# Side-chain swaps in a minibinder against an archaeal DUF1579 protein

The site on this archaeal DUF1579 domain-containing protein posed a problem of mixed chemistry. Its strands and loops set an aromatic ring among serines, glutamines and charges of both signs, so a binder had to cover nonpolar surface without stranding polar groups. All structures and outcomes here came from prediction, and none from lab measurement.

Target sequence: MVNAESTINRLTGEWSVSMKFSMEGGVAKGRGTAVGRSIALGRGVQFVLKGNLEGIGTYEDNSLVAYDAEEDTICLFTVTSMGVVHTRTGRYEGGDTLVMRWSGRLRGRPAEEEITVSLFSEDAFAIRQVVRVDGTITTIGEYQYQRSGHGVLEEPVPTFA

Starting binder, 87 residues: KSEEEERKFELKNMVISVYLPFVDKYKDKLDVSDEEIDKEIDELIKEYLKENPDLDFTGEDLEEAKEDARKHIKKKLKQLREMAKKQ

Folding the sequences together gives this model.
Amino acid sequence: MVNAESTINRLTGEWSVSMKFSMEGGVAKGRGTAVGRSIALGRGVQFVLKGNLEGIGTYEDNSLVAYDAEEDTICLFTVTSMGVVHTRTGRYEGGDTLVMRWSGRLRGRPAEEEITVSLFSEDAFAIRQVVRVDGTITTIGEYQYQRSGHGVLEEPVPTFA
Amino acid sequence: KSEEEERKFELKNMVISVYLPFVDKYKDKLDVSDEEIDKEIDELIKEYLKENPDLDFTGEDLEEAKEDARKHIKKKLKQLREMAKKQ
């Protein structure tokens, strides 16, 4: 019994995120918020991350993730503020982990990307991104999401009773 | 966020940051012993705190985090063992 859609739908809701990117030149850390919205009547999730990376500035990405039952394939499409536009695919092998990959070219060189989503609990998950160019790891992205009750904005001033 | 909410957020971040490298390291060594699990958790916590020196966790916080990490790691190892049997 494969339950890829229910696993993907665990990404829905509001999240606080801690980010760490290990790249050539050093490590960038950041914080942000994300919102996962059920789309297509529960067939997929739109996931939007907005945050700030130390030394880089504002970071955003927008993803669509869904399960193609005919092909038994998880699809993840992402557009980032860094100019990444990638479709990743993978199979759901059960449990609380989703692994998806992309292969192509970055600045004319062969490149690969692996995205691992690890569902720690109903209220927490993590994403690890490994980018290889010519077989050498050039970027490791690490994201830690924790479910939040509301955004970072102050609550409206209550009407006095 | 309140100070308590921020502390709980940071404590959970540490637990996740212990869990993930552990699982990555031991996904091919599923018969790892309880002693090795505990030793590795301690080492990963030390490294996390070295990288995050502004965190001010009590000894009780650290023990809670260790137990939480152990619980999730053992559950994940059990899951991985079951998946390996099906192949």

The starting binder presented mainly helix 1. Its E6 and E10 formed salt bridges with target R31, F9 lay against target S16, R31 and Q146, and N13 and S17 made hydrogen bonds. Binder K12, V15, I16, Y19 and helix 3's H72 surrounded target F120. Every swap below was made in the binder and compared with the baseline, the best design up to that point.

## H72F and Q79E

The predicted outcome of H72F with Q79E was a loss of binding. Phenylalanine still met target F120, as histidine had, while E79 only grazed target G95. Binder V15 lost F120, and S17 lost its hydrogen bond to target Q144, suggesting that helix 1 had shifted.

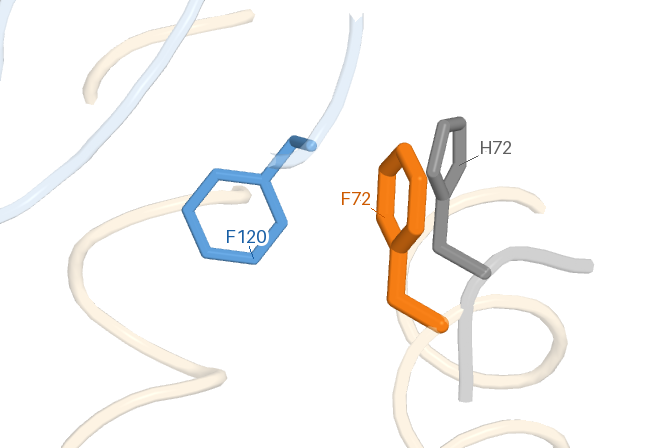
H72F beside target F120, with the old side chain gray, the new one orange and target residues blue. In every panel, a dashed line is a polar contact in that particular model; the text follows the consensus of the predictions, so the two can differ.

## F9N and N52D

Benchmarked against the baseline, the F9N/N52D variant ranked far lower for predicted binding. It found no reliable placement on the target. Asparagine could hardly replace the broad ring that had covered target S16, R31 and Q146. Binder N52 had only brushed target K29, making position 9 the likelier cause.

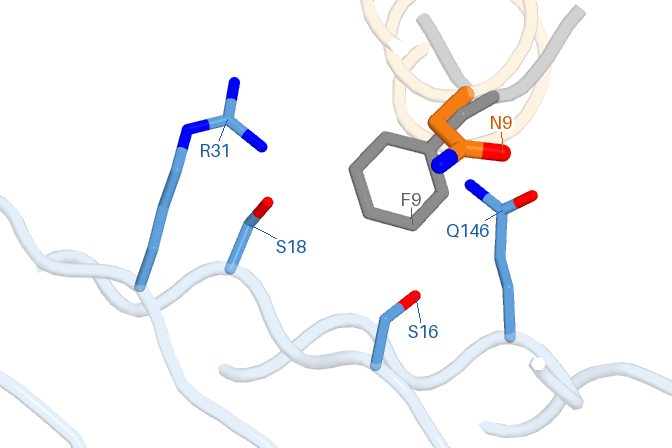
F9N with target S16, S18, R31 and Q146.

## E6L and E51Q

For E6L with E51Q, the computed binding verdict was strongly unfavorable. Both swaps removed salt bridges, from binder E6 to target R31 and from binder E51 to target K20. Leucine merely skimmed target R31 and L153, and glutamine found no lasting partner. Their separate costs were unresolved.

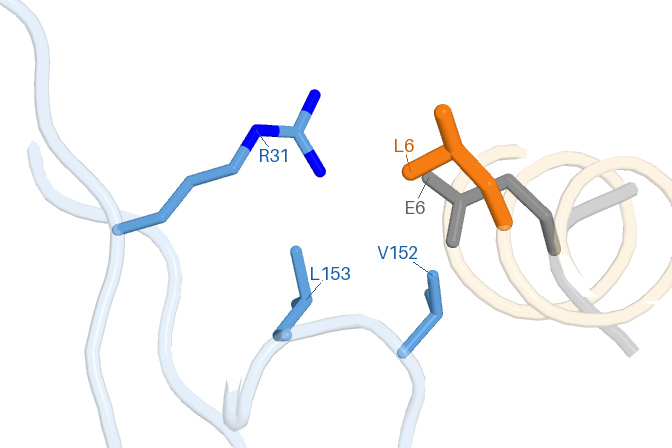
E6L with target R31, V152 and L153.

## E6N and F9K

Our calculations indicated that E6N with F9K strongly disfavored complex formation. No dependable binding geometry emerged. The pair removed an acid and a ring from beside target R31 and introduced a positive charge, which the arginine may have repelled.

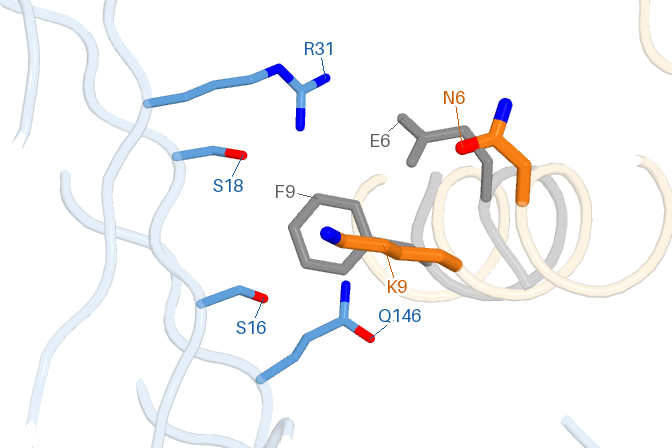
F9K and E6N with target S16, S18, R31 and Q146.

## D68E and I73V

With D68E and I73V in the binder, predicted binding went down. Neither original helix 3 residue had held the target steadily. The longer E68 just reached target F120, V73 stayed out of contact, and binder K76 lost its salt bridge to target D96. A small rearrangement of helix 3 was one possible explanation.

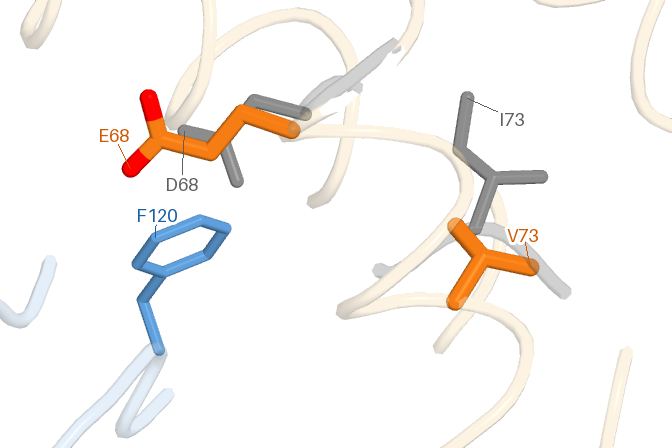
D68E and I73V with target F120.

## F9Y and Q79M

The modelled outcome of F9Y with Q79M was a gain in binding. Tyrosine kept phenylalanine's packing and backbone hydrogen bond to target Q146, and added a hydrogen bond to target S18, as suits a ring tipped with a hydroxyl. Methionine settled against target G95 and D96, where glutamine had made no sustained contact. Either could have helped, and both entered the baseline.

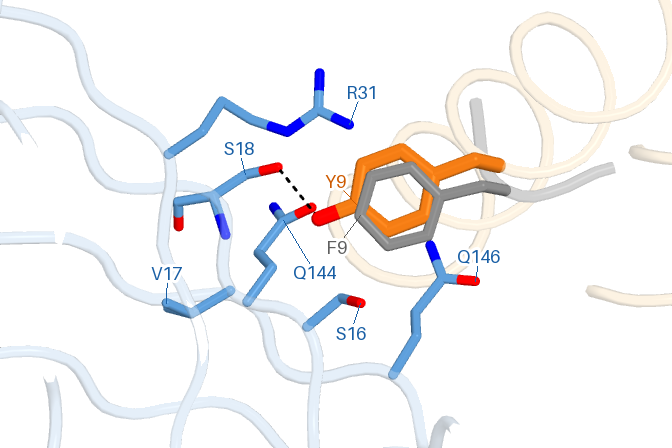
F9Y with target S16, S18, R31 and Q146.

## Y9F and M79I

Against the new baseline, the Y9F/M79I variant ranked lower for predicted binding. Phenylalanine retained the packing but gave up the hydrogen bond to target S18. Isoleucine, shorter and branched, lost target D96 and scarcely reached G95. Because both positions changed again, their contributions remained entangled.

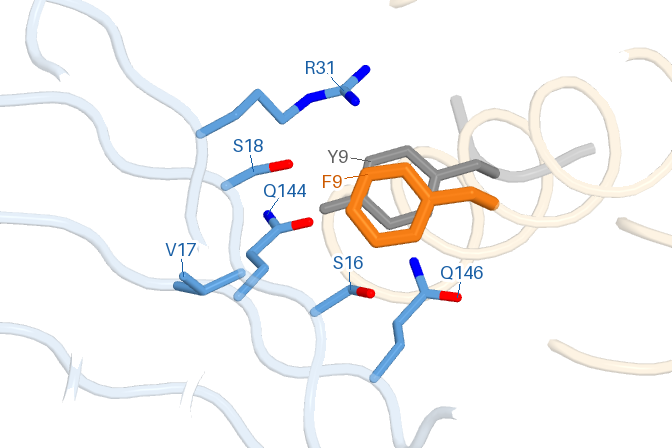
Y9F with target S16, S18, R31 and Q146.

## E10K and L20R

The computed verdict on E10K with L20R was strongly unfavorable for binding. The variant could not be placed with confidence. E10K reversed a charge that had paired with target R31, and L20R put a large cation where leucine had rested on target A126, near R128. Repulsion was plausible at either position.

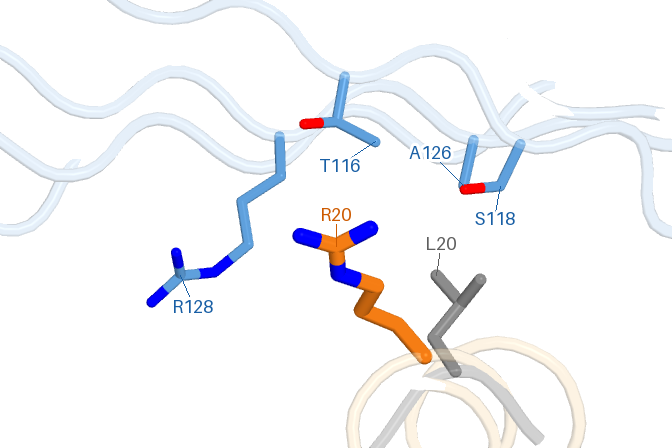
L20R laid onto the earlier design's pose, with target T116, S118, A126 and R128.

## K1N and I16K

The calculations indicated that K1N with I16K strongly disfavored the complex. No trustworthy pose remained. Binder K1 had sat near the like charge of target R31, so neutralizing it seemed an unlikely cause. More probably, lysine was ill suited to the snug spot where isoleucine had packed against target F120 and Q144.

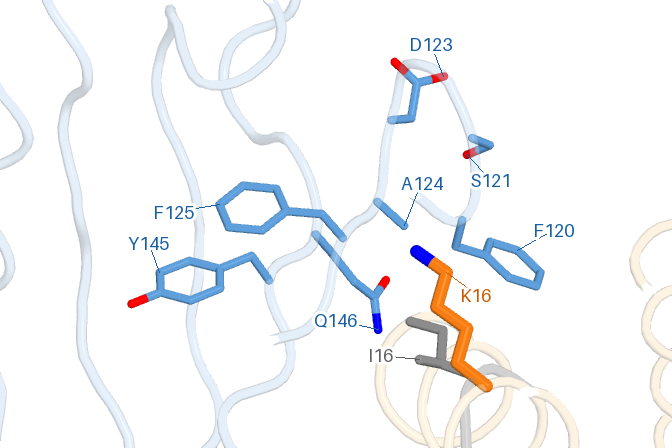
I16K laid onto the earlier design's pose, with target F120, A124 and Q146.

## S17R and H72Y

When S17R and H72Y were made, predicted binding fell sharply. Arginine traded serine's hydrogen bond to target Q144 for packing there and a salt bridge to target E142. Tyrosine stayed on target F120. However, binder N13 lost its packing on Q144 and V15 left F120, so the bulkier pair may have displaced helix 1.

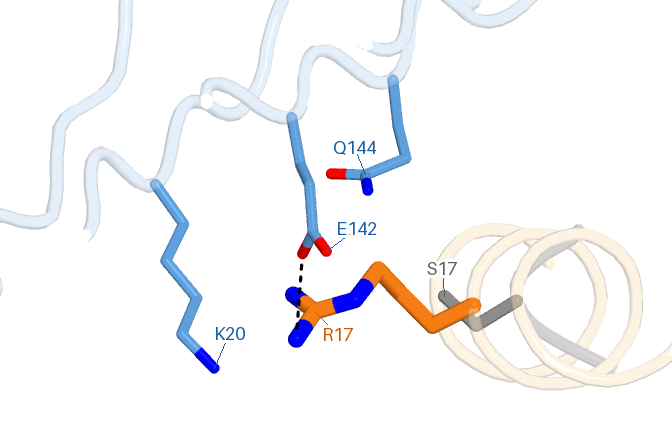
S17R with target K20, E142 and Q144.

## E6K and L20M

The predicted outcome of E6K with L20M was no real change in binding. Lysine lost the salt bridge to target R31, and binder Y9 lost its hold on target R31 and S18. Meanwhile, methionine extended beyond target A126 to T116, S118, I127 and R128, and binder Y19 and V23 gained contact with S118. Gains at one end of the helix may have offset losses at the other, so E6 was not indispensable in this setting. Neither swap was kept.

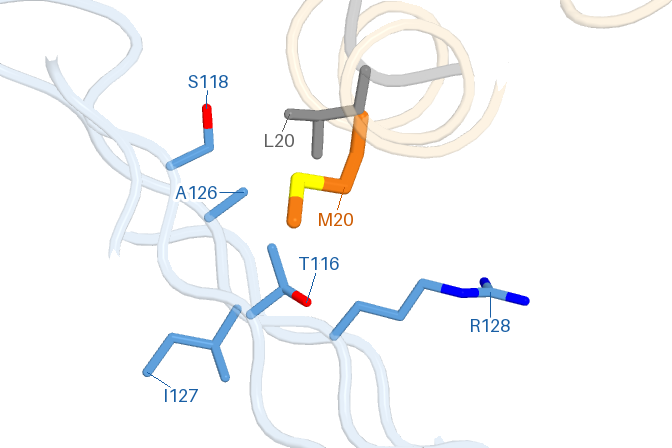
L20M with target T116, S118, A126, I127 and R128.

## I16L and K86E

Compared with the baseline, the I16L/K86E variant ranked lower for modelled binding. Leucine kept target F120 and Q144 and also reached A124, but binder E6 and Y9 both lost target R31. Position 86 had no stable target contact before or after. Leucine's different branching may have tilted the helix.

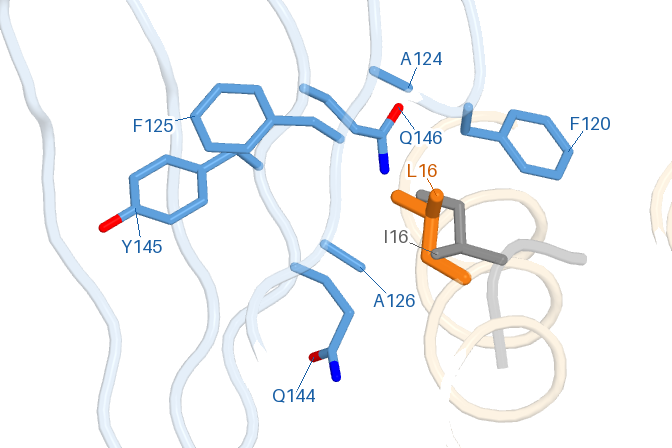
I16L with target F120, A124, Q144 and Q146.

## K1M and E63K

For K1M with E63K, the computed binding verdict was favorable. Methionine touched target R31 only lightly, but removing lysine's positive side chain probably relieved repulsion. Position 63 remained out of steady contact, leaving its role unexplained, and binder L20 lost its packing on target A126. Both swaps were carried forward.

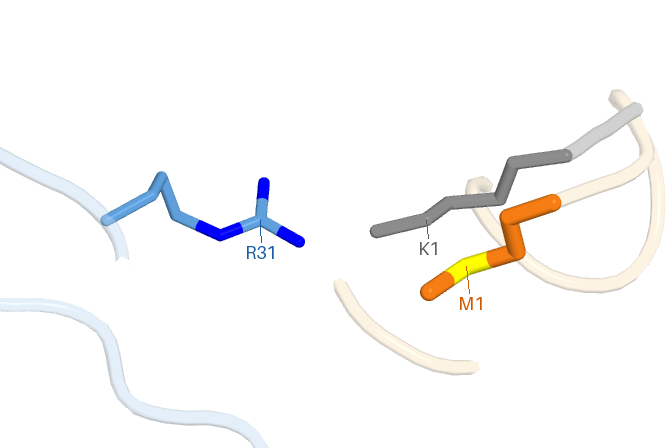
K1M beside target R31.

## I16V and H72E

Our calculations indicated that I16V with H72E strongly disfavored binding. The variant had no convincing docked arrangement. Both original residues had packed on target F120. Valine shortened one side chain and glutamate replaced the other's ring with a negative charge, probably leaving F120 poorly covered.

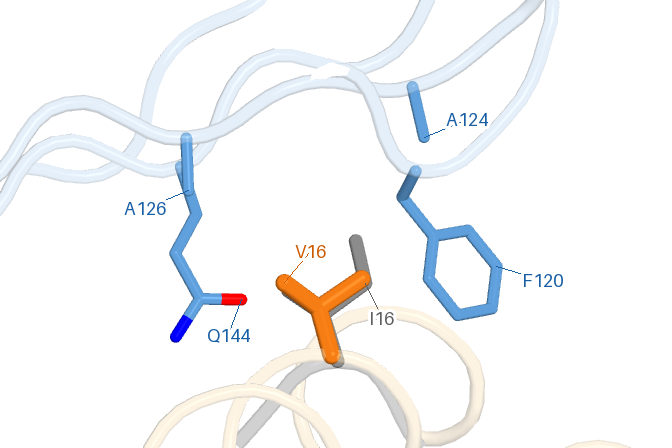
I16V with target F120, A124, A126 and Q144.

## M1Y and H72W

With M1Y and H72W in place, predicted binding dropped steeply. Tyrosine gained a hydrogen bond to target S16, and tryptophan remained on target F120. Yet binder V15 lost F120, and K76 lost its packing on target D96. V15 had also come away with phenylalanine or tyrosine at position 72, hinting that larger rings crowded this spot, although each had arrived with another swap.

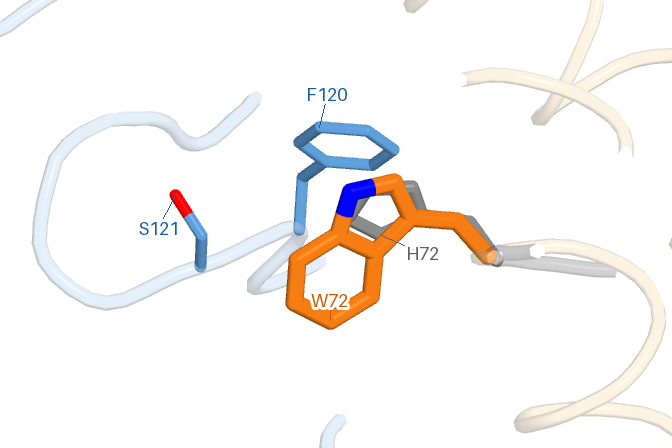
H72W with target F120 and S121.

## The final design

The best design carried K1M, F9Y, E63K and Q79M. It ranked far above the start for predicted binding, with a confidently modelled interface.

Final sequence: MSEEEERKYELKNMVISVYLPFVDKYKDKLDVSDEEIDKEIDELIKEYLKENPDLDFTGEDLKEAKEDARKHIKKKLKMLREMAKKQ

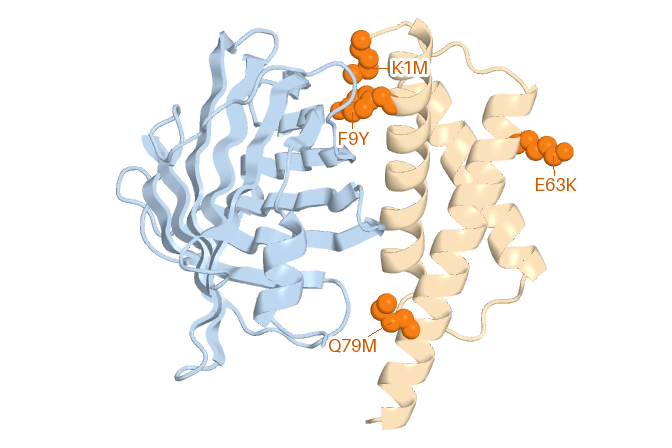
The whole final complex, with the target pale blue, the binder pale orange and side chains that differ from the start as orange spheres.

## What this target wants

Since all swaps came in pairs, single-position preferences remained inferences. Around target R31, the predictions favored an aromatic at binder position 9, with tyrosine also reaching target S18. They favored keeping the acid at 10 and having a neutral methionine at 1. Binder E6 supplied another salt bridge, though its loss was tolerated alongside L20M.

Around target F120, the favored arrangement was isoleucine at binder position 16 and histidine at 72, supported by K12, V15 and Y19. Compact polar residues, binder N13 and S17, supplied hydrogen bonds to target S18, Q146 and Q144. At the target's G94–D96 loop, binder K76 paired with D96 while M79 and M83 provided flexible nonpolar packing.

The predictions argued against nonaromatic polar residues at binder position 9, positive charge at 10 or 16, arginine at 17 or 20, and larger rings or an acid at 72. Even leucine and valine at 16 appeared only in variants that fared worse. A new contact was no assurance of better predicted binding when existing contacts around target F120 or R31 were lost.